# Shaping an antibody against a bacterial SRPBCC protein

Our target is a bacterial SRPBCC domain-containing protein, or possibly just one domain of it. The site we are looking at combines a helical stretch with neighbouring strands and loops, and it is rich in methionine and phenylalanine, with a few charged side chains among them.

Here is the target: MKSLSSEIQIGAPIDLVWKVLTDFANWKDWNPMVTRAEGDAAVGSKLRITMRGPDGKDAMKYEANVITSSAPKSFRWRATAMAGFMLTNDRVFELREEDGRTVFTNREEFKGLMLPLFSGKMSEFVVPMLEEMNKALKAKAEGKS

And here is our starting antibody Fv: VH: DVQLQESGPGLVKPSQSLSLTCSVTGYSDEFFVTWNWIRQFPGNKLEWMGYIDFLGYTRYNPSLKNRVSITRDTSKNQFFLKLNSVTAEDTARYYCTRQQGAISYWGQGTLVTVSA VL: DIVMTQSQKFMSTSVGDRVSITCKASQNVDSYLAWYQQKPGQSPKLLIYSASSRHTGVPDRFTGSGSGTDFTLTINNMKSEDLADYFCQQDKNLPMTFGAGTKLELK

Modelled complex:
Amino acid sequence: MKSLSSEIQIGAPIDLVWKVLTDFANWKDWNPMVTRAEGDAAVGSKLRITMRGPDGKDAMKYEANVITSSAPKSFRWRATAMAGFMLTNDRVFELREEDGRTVFTNREEFKGLMLPLFSGKMSEFVVPMLEEMNKALKAKAEGKS
Amino acid sequence: DVQLQESGPGLVKPSQSLSLTCSVTGYSDEFFVTWNWIRQFPGNKLEWMGYIDFLGYTRYNPSLKNRVSITRDTSKNQFFLKLNSVTAEDTARYYCTRQQGAISYWGQGTLVTVSA
Amino acid sequence: DIVMTQSQKFMSTSVGDRVSITCKASQNVDSYLAWYQQKPGQSPKLLIYSASSRHTGVPDRFTGSGSGTDFTLTINNMKSEDLADYFCQQDKNLPMTFGAGTKLELK
Repeated sequence: MKSLSSEIQIGAPIDLVWKVLTDFANWKDWNPMVTRAEGDAAVGSKLRITMRGPDGKDAMKYEANVITSSAPKSFRWRATAMAGFMLTNDRVFELREEDGRTVFTNREEFKGLMLPLFSGKMSEFVVPMLEEMNKALKAKAEGKS
Repeated sequence: DVQLQESGPGLVKPSQSLSLTCSVTGYSDEFFVTWNWIRQFPGNKLEWMGYIDFLGYTRYNPSLKNRVSITRDTSKNQFFLKLNSVTAEDTARYYCTRQQGAISYWGQGTLVTVSA
Repeated sequence: DIVMTQSQKFMSTSVGDRVSITCKASQNVDSYLAWYQQKPGQSPKLLIYSASSRHTGVPDRFTGSGSGTDFTLTINNMKSEDLADYFCQQDKNLPMTFGAGTKLELK
């Protein structure tokens, strides 16, 4: 298993950050990594995500299933490439309060038989996307977007 | 099964631009796929030129980044190489490839000669 | 750039021989190393990835070994169809780089 994460401190209450984060229909308005997101945070529900390319157009579409959702603290979705044993990608959002601020951890977890083929390059693709989403969530939750 | 086919002019004059197309056929998933351009010089030396990834982001060999650009048209399953300001030293066989961890799919390659 | 060195450009061999082709990286590439076979007039074909994993359809007589900076491709019971150029390639750091190749020839 390989895990890649980025963390950011947000000057907003945890319940507000959770609401912004899990309102997938409005991700297109603040999250620079997507052009569209559909679904809700209920366990077992299906999310449909369209990634934004560097030209601002649709890049790739995928589906994920919500695995855990414990408002306002943690959320996990799972997407599978090929068959699940080949490669599985979990997206994990975690929130905690610290000194009147919210700490947001944005994590990607990868596992499966194909993982060794990718692991040396994954951080170059993944970490910048986590960081950009984190900055955008911070701006949105703080009322700066 | 994935197949790749290069196409474009085989002869280019010095100082002009080289433009090639890679056409991709066959079924495959796109997770963590990169689409590379790799060239092979006379004498067999292989050089990676750059890639475009499954999200459309590009990376280039630093030795070429000012001259090379790679783009794609996902509606046609094609990606493209443009190499500016060519010289005779750019004469090579140009391959497009699909990499998903390893580079398991190579086109047949197309010979490009740069000559006056 | 990481330089990949294949010290022998040519190797003379016979059918049935055990052949070892070496590749040395100028710095640590862990196991992010692949081996390719290229026959005259053909594109390269992947043989080995991740230093020691055989690609689908590659005969068991091909084995890869090594990690870090020193790598070997071994062909057991060499066959006439194995006469080709062999290239190593690292994919630890961009730009990915290739060795200059080793050509197997009949004695």

Every structure and every verdict on binding here is computed, with no experiment behind it. Antibody residues are marked HC for heavy chain or LC for light chain and numbered sequentially along each; unmarked residues belong to the target. We compare each mutant with the running best, which begins as the starting design.

## 1. HC positions 29, 31 and 55

We begin with HC Asp29→Met/Phe31→Gly/Leu55→Tyr. In CDR-H1, HC Asp29 rests against Met82 and HC Phe31 against Met60 and Ala81. In CDR-H2, HC Leu55 meets Met51 and Met129.

With the running best as the baseline, these mutations lower predicted affinity. No reliable pose emerges, so we cannot inspect new contacts. Losing a ring to glycine and crowding the methionines with tyrosine are both plausible costs.

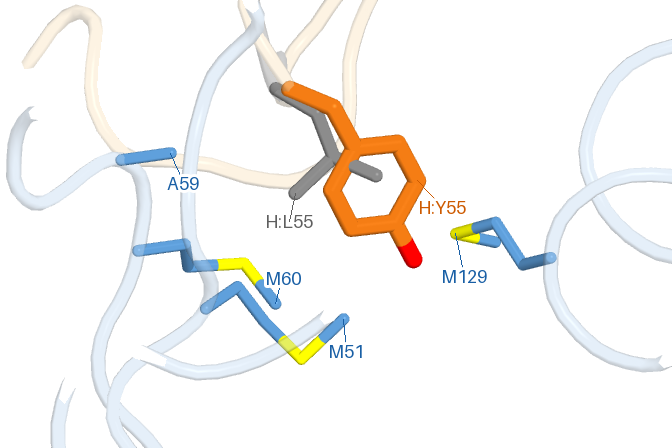
HC Leu55→Tyr is overlaid on the earlier pose near Met51, Met60 and Met129, with the old side chain gray, the new one orange and target residues blue. Throughout, dashed lines are the polar contacts of just the one model drawn; only those that persist from model to model count as bonds in the text.

## 2. HC position 54 and LC position 32

Now take HC Phe54→Tyr/LC Tyr32→Asp. HC Phe54 lies against Met60, while LC Tyr32, in CDR-L1, hydrogen-bonds to the Gly120 backbone.

The predicted affinity of this mutant, set against the running best, comes out behind. Its placement is uncertain, so contacts offer no explanation. All we learn is that this pair does poorly in this background.

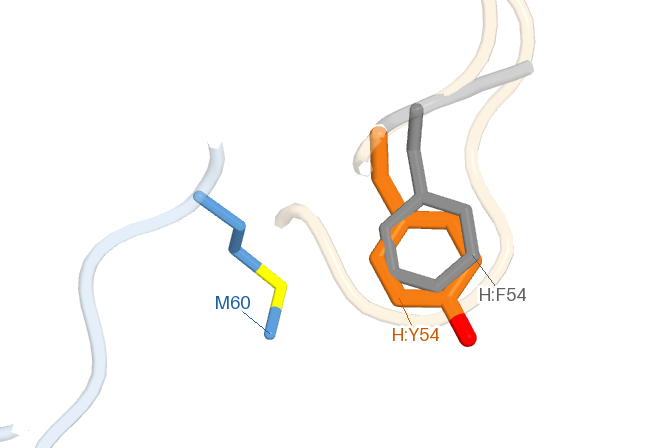
HC Phe54→Tyr is shown beside Met60.

## 3. HC position 54 and LC positions 32 and 91

Consider HC Phe54→Trp/LC Tyr32→Arg/LC Asp91→Thr. The first two original residues contact Met60 and Gly120, and LC Asp91, in CDR-L3, forms a salt bridge with Lys121.

This mutant probably binds the target worse, the prediction says, and it has no dependable pose. Removing an acid and adding arginine near Lys121 could be unfavorable, though the bulkier tryptophan may also contribute.

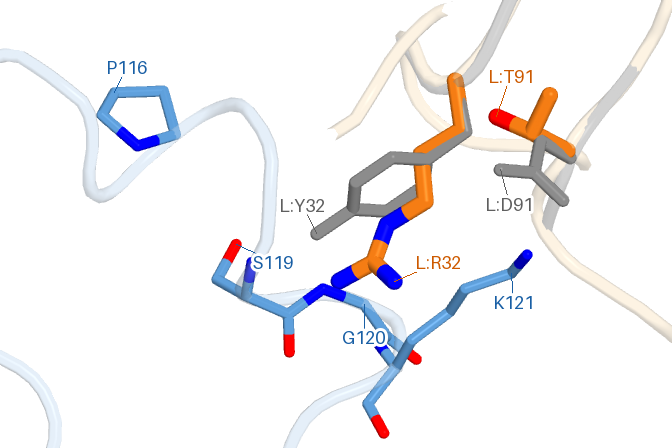
LC Tyr32→Arg/Asp91→Thr is overlaid on the earlier pose near Pro116, Ser119, Gly120 and Lys121.

## 4. HC positions 34 and 53 and LC position 93

Here we have HC Thr34→Asp/HC Asp53→Asn/LC Asn93→Ser. HC Asp53 sits against Phe125; the other two have no persistent contact with the target.

For this mutant, predicted affinity relative to the running best rises, and we carry all three mutations forward. HC Asp34 forms a salt bridge with Lys121. HC Asn53 only grazes Phe125, which HC Phe54 now reaches, and LC Ser93 still has no steady partner. The new charge pair is an appealing explanation, but removing a charge beside an aromatic ring may help too.

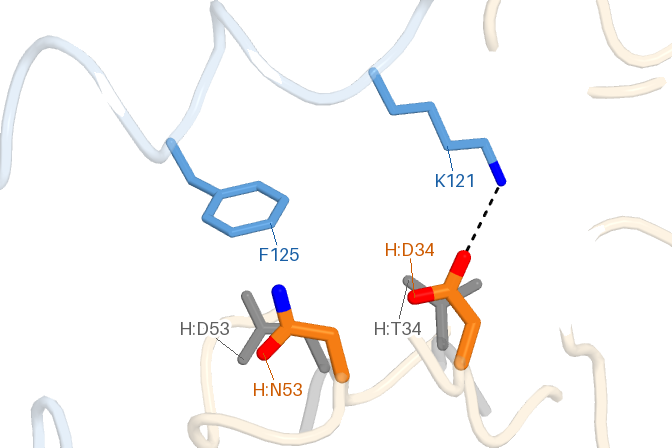
HC Thr34→Asp/Asp53→Asn is shown with Lys121 and Phe125.

## 5. HC positions 32 and 56 and LC position 32

Our mutations are HC Phe32→Asp/HC Gly56→Asp/LC Tyr32→Met. HC Phe32 nestles among Phe110, Phe118, Met122 and Phe125. HC Gly56 brushes Pro54, and LC Tyr32 now only skims Pro116, Leu117, Ser119 and Gly120.

Incorporating them is predicted to reduce affinity sharply, and the complex cannot be placed with confidence. My main suspect is HC Asp32, since burying a carboxylate among nonpolar side chains is usually expensive.

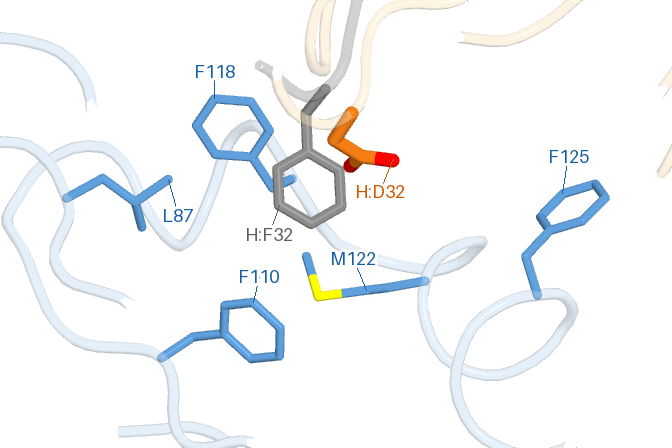
HC Phe32→Asp is shown among Leu87, Phe110, Phe118, Met122 and Phe125.

## 6. HC positions 31 and 54

With HC Phe31→Asn/Phe54→Lys, we replace two rings that share Met60. HC Phe31 also contacts Ala81, and HC Phe54 contacts Phe125.

Taking the running best as the baseline, the pair lowers predicted affinity a great deal. There is no trustworthy pose, but an amide and a charged amine seem poor substitutes for the rings covering this greasy surface.

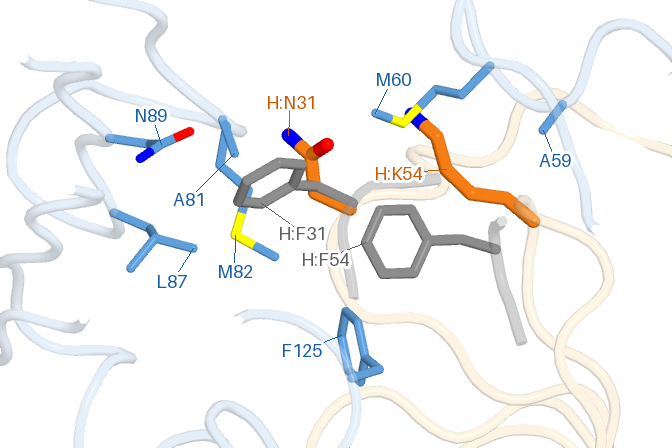
HC Phe31→Asn/Phe54→Lys is overlaid on the earlier pose near Met60, Ala81 and Phe125.

## 7. HC positions 31 and 54 and LC position 49

Now consider HC Phe31→Asp/HC Phe54→Tyr/LC Tyr49→Pro. The two HC rings cover Met60, Ala81 and Phe125, while LC Tyr49, a framework residue, leans on Leu117.

Set against the running best, this mutant's computed affinity comes out far behind, and its pose is unresolved. Aspartate may be unwelcome beside Met60, and proline could distort the framework. We cannot judge the tyrosine separately in that company.

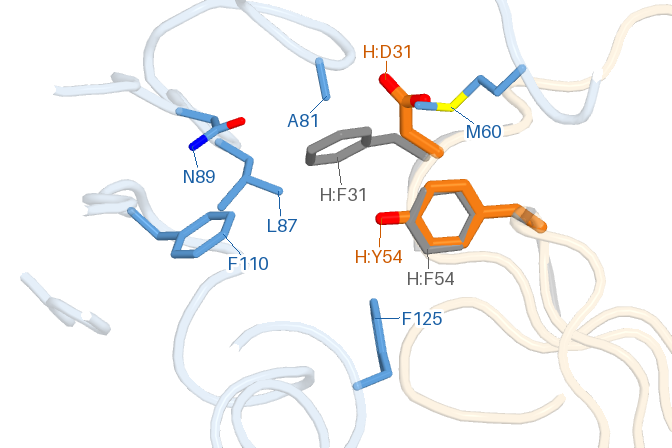
HC Phe31→Asp/Phe54→Tyr is overlaid on the earlier pose near Met60, Ala81 and Phe125.

## 8. LC positions 32 and 49

We turn to LC Tyr32→His/Tyr49→Arg. LC Tyr32 lightly touches the stretch from Pro116 to Gly120, and LC Tyr49 contacts Leu117.

Going by the prediction, this mutant probably binds worse. LC His32 just brushes Pro116, and LC Arg49 finds no lasting partner. Across the interface, Phe125 trades HC Phe32 and HC Phe54 for HC Tyr57 and HC Arg59. The lost packing on Leu117 may be part of the cost, along with that rearrangement.

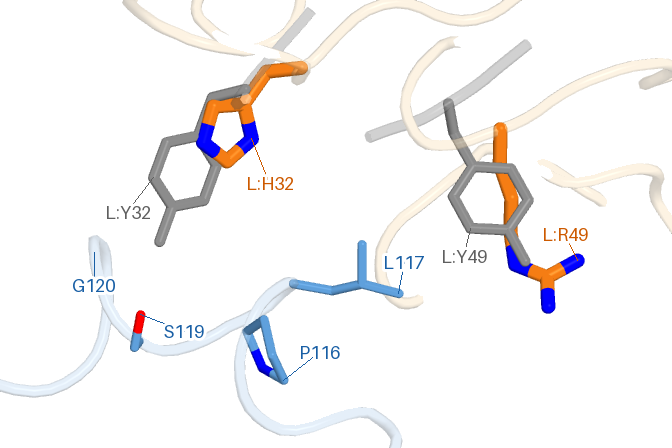
LC Tyr32→His/Tyr49→Arg is shown with Pro116, Leu117, Ser119 and Gly120.

## 9. HC position 104 and LC position 32

Take HC Ser104→Thr/LC Tyr32→Asp. HC Ser104, in CDR-H3, has no steady target contact, and LC Tyr32 makes only its glancing ones around Pro116 and Gly120.

Predicted affinity relative to the running best rises, so both mutations stay. LC Asp32 sits against Ser119 and hydrogen-bonds to the Gly120 backbone, while HC Thr104 remains uninvolved. HC Asn53 settles onto Phe125, and HC Tyr57 gains Gly53 and a hydrogen bond to the Arg52 backbone. Some contacts go, including HC Phe32 with Phe125 and HC Gln100 with Phe118.

A short polar side chain may suit this exposed backbone. But remember that the same aspartate was in mutant 2, so its value probably depends on the surrounding sequence.

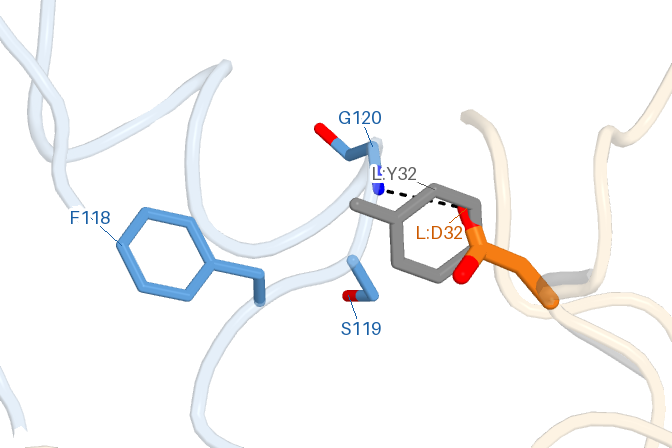
LC Tyr32→Asp is shown near Phe118, Ser119 and Gly120, with the old binder laid onto the new pose.

## 10. HC positions 54 and 102

The mutations here are HC Phe54→Pro/Ala102→Ile. HC Phe54 spans Met60 and Phe125, while HC Ala102, in CDR-H3, makes no consistent contact.

Incorporating this pair is expected to reduce affinity greatly, and no convincing pose appears. Proline removes the ring and constrains the loop backbone, either of which could hurt. Isoleucine may also be too bulky for its position.

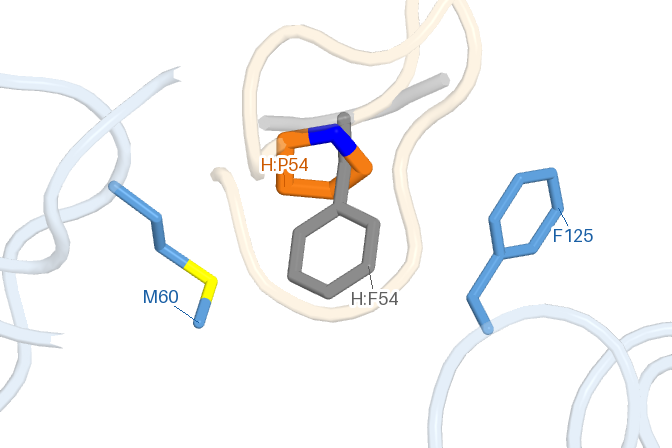
HC Phe54→Pro is shown with Met60 and Phe125.

## 11. HC positions 54 and 103

Now we try HC Phe54→Tyr/Ile103→Leu. HC Phe54 again starts against Met60 and Phe125, and HC Ile103, in CDR-H3, has no stable hold on the target.

With the running best as the baseline, these mutations raise predicted affinity substantially, and we keep both. HC Tyr54 retains the ring's partners, and HC Leu103 now packs against Pro116. HC Gln100 picks up Leu117 and LC Leu94 picks up Glu124, while LC Asp32 and LC Asp91 let go of Ser119.

Leucine's different branching may let CDR-H3 fit better against the helix. Still, neither mutation is tested alone, and the same tyrosine appeared in mutants 2 and 7, so we cannot divide the credit.

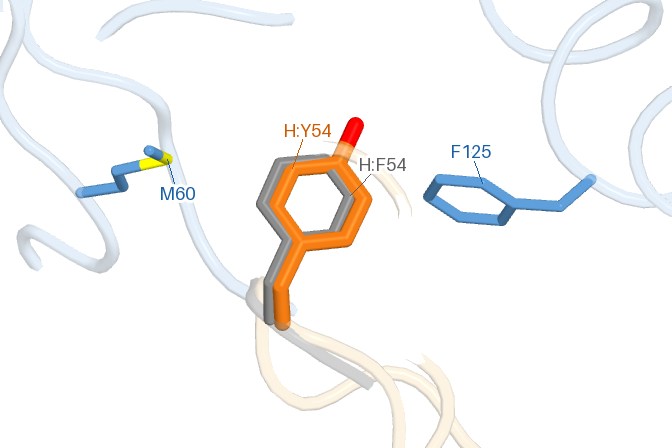
HC Phe54→Tyr is shown with Met60 and Phe125.

## 12. HC positions 57, 59 and 102

Consider HC Tyr57→Thr/Arg59→Asn/Ala102→Ile. HC Tyr57 hydrogen-bonds to the Arg52 backbone and lies against Gly53, Pro54 and Phe125. HC Arg59 forms a salt bridge with Glu124, and HC Ala102 now shares a backbone-to-backbone hydrogen bond with Pro116.

This mutant's predicted affinity, set against the running best, comes out far behind. HC Thr57 scarcely reaches Pro54, HC Asn59 has no steady contact, and HC Ile102 packs on Leu117 instead. The pose shifts: CDR-H1 gains contacts with Met60, Ala81 and Met82, while HC Asn53 loses Phe125 and HC Leu55 loses Ala59 and Met60. The shorter CDR-H2 side chains probably cannot anchor that edge of the site.

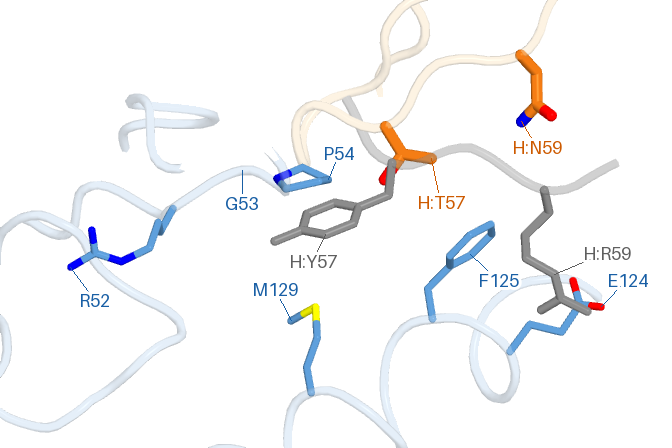
HC Tyr57→Thr/Arg59→Asn is shown with Arg52, Gly53, Pro54, Glu124 and Phe125.

## 13. HC positions 31, 55 and 59

Here is HC Phe31→Pro/Leu55→Val/Arg59→Asp. HC Phe31 now contacts Met60, Tyr62 and Ala79. HC Leu55 contacts Met51, Ala59, Met60 and Phe125, and HC Arg59 pairs with Glu124.

The mutant is predicted to bind much worse, with no well-defined pose. Two hydrophobic side chains shrink, and an acid replaces the partner of Glu124, so lost packing and charge repulsion are both reasonable guesses.

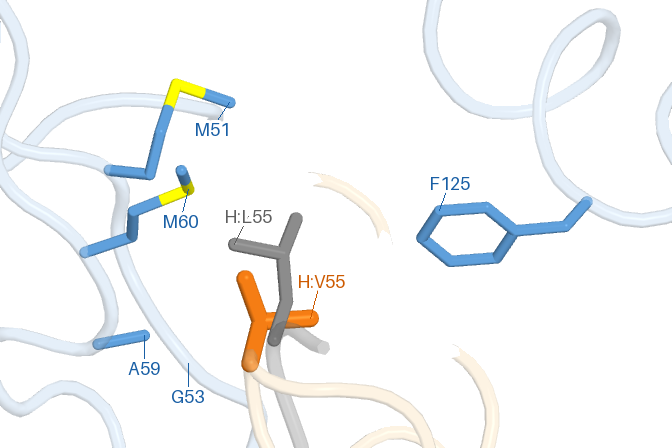
HC Leu55→Val is overlaid on the earlier pose near Met51, Ala59, Met60 and Phe125.

## 14. HC positions 57 and 59

We look at HC Tyr57→Phe/Arg59→His. HC Tyr57 supplies packing and the hydrogen bond to Arg52, and HC Arg59 supplies the salt bridge to Glu124.

For this mutant, computed affinity relative to the running best falls steeply, and the pose is uncertain. Phenylalanine keeps the ring but lacks the hydroxyl, while histidine is shorter than arginine and mostly neutral. That suggests at least one of those polar interactions matters.

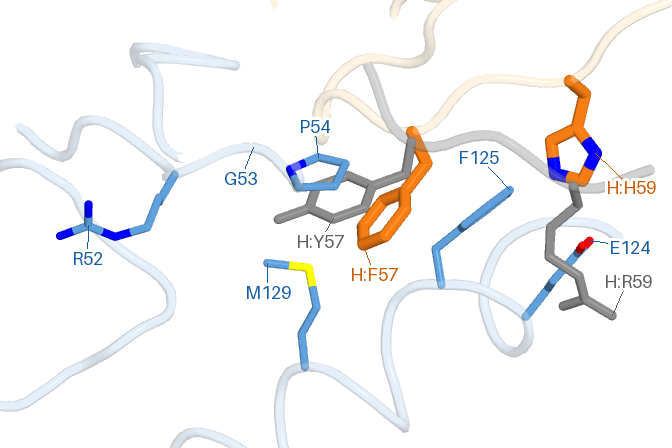
HC Tyr57→Phe/Arg59→His is shown with Arg52, Pro54, Glu124 and Phe125.

## 15. HC positions 30, 101 and 102

Take HC Glu30→Lys/Gly101→Asp/Ala102→Leu. HC Glu30 grazes Met60 and Met82. HC Gly101 lies lightly along Pro116 through Ser119 and Met122, and HC Ala102 hydrogen-bonds through its backbone to Pro116.

Incorporating these mutations is predicted to reduce affinity severely, without a credible pose. CDR-H3 runs close to the target here, so larger side chains may not fit, although the charge reversal could also contribute.

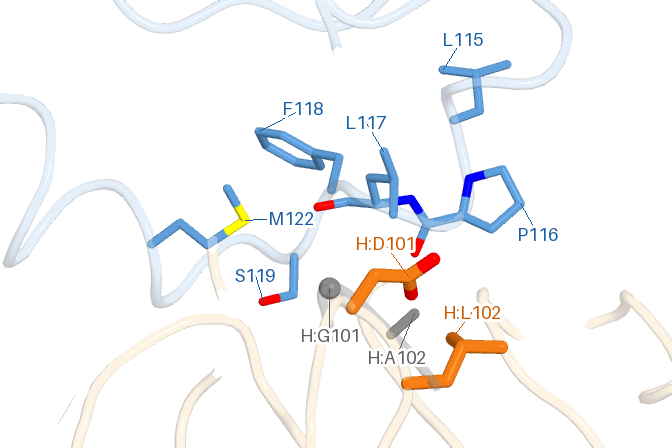
HC Gly101→Asp/Ala102→Leu is overlaid on the earlier pose near Pro116, Leu117, Phe118, Ser119 and Met122.

## 16. HC positions 31, 54 and 57

Now consider HC Phe31→Tyr/Tyr54→Asn/Tyr57→Thr. HC Phe31 meets Met60, Tyr62 and Ala79; HC Tyr54 meets Met60 and Phe125; and HC Tyr57 meets Arg52, Gly53, Pro54 and Phe125.

With the running best as the baseline, this set lowers predicted affinity by a wide margin and yields no reliable pose. Stripping two rings from around Phe125 seems the likeliest cause, though the added hydroxyl at HC position 31 may also fit poorly.

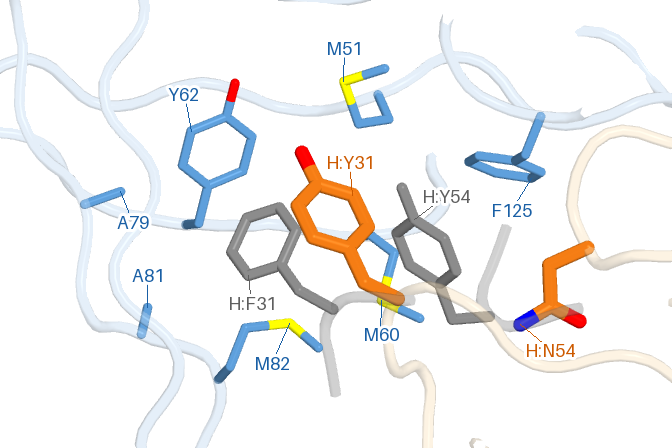
HC Phe31→Tyr/Tyr54→Asn is shown with Met60, Tyr62, Ala79 and Phe125.

## What this target wants

Our best design overall is mutant 11, which has a confidently modelled interface and is predicted to bind far better than the start. It carries HC Thr34→Asp/Asp53→Asn/Phe54→Tyr/Ile103→Leu/Ser104→Thr and LC Tyr32→Asp/Asn93→Ser.

Here is its sequence: VH: DVQLQESGPGLVKPSQSLSLTCSVTGYSDEFFVDWNWIRQFPGNKLEWMGYINYLGYTRYNPSLKNRVSITRDTSKNQFFLKLNSVTAEDTARYYCTRQQGALTYWGQGTLVTVSA VL: DIVMTQSQKFMSTSVGDRVSITCKASQNVDSDLAWYQQKPGQSPKLLIYSASSRHTGVPDRFTGSGSGTDFTLTINNMKSEDLADYFCQQDKSLPMTFGAGTKLELK

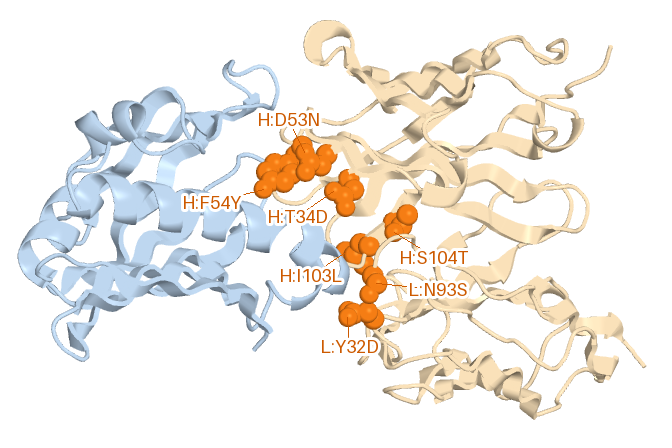
The whole final complex is shown with the target pale blue, the binder pale orange and side chains that differ from the start as orange spheres.

Because mutations always came in groups, the lessons for individual positions are inferences. The predictions favor a hydrophobic centre: HC Phe31 against Met60, Tyr62 and Ala79, HC Phe32 against Phe110, Met122 and Val126, and an aromatic ring at HC position 54 alongside HC Leu55, covering Met60 and Phe125.

Around that centre, they favor matched polar partners: HC Asp34 for Lys121, HC Arg59 for Glu124, and HC Tyr57 and LC Asp32 for the backbones of Arg52 and Gly120. LC Asp91, LC Lys92 and LC Leu94 add backbone hydrogen bonds along the helix. Near Pro116, the preference is for small residues at HC positions 101 and 102, with HC Leu103 and LC Tyr49 providing the packing.

The predictions disfavor replacing the central rings with charges, small polar side chains or proline, shortening HC Tyr57 and HC Arg59, and crowding CDR-H3 where it runs along the helix.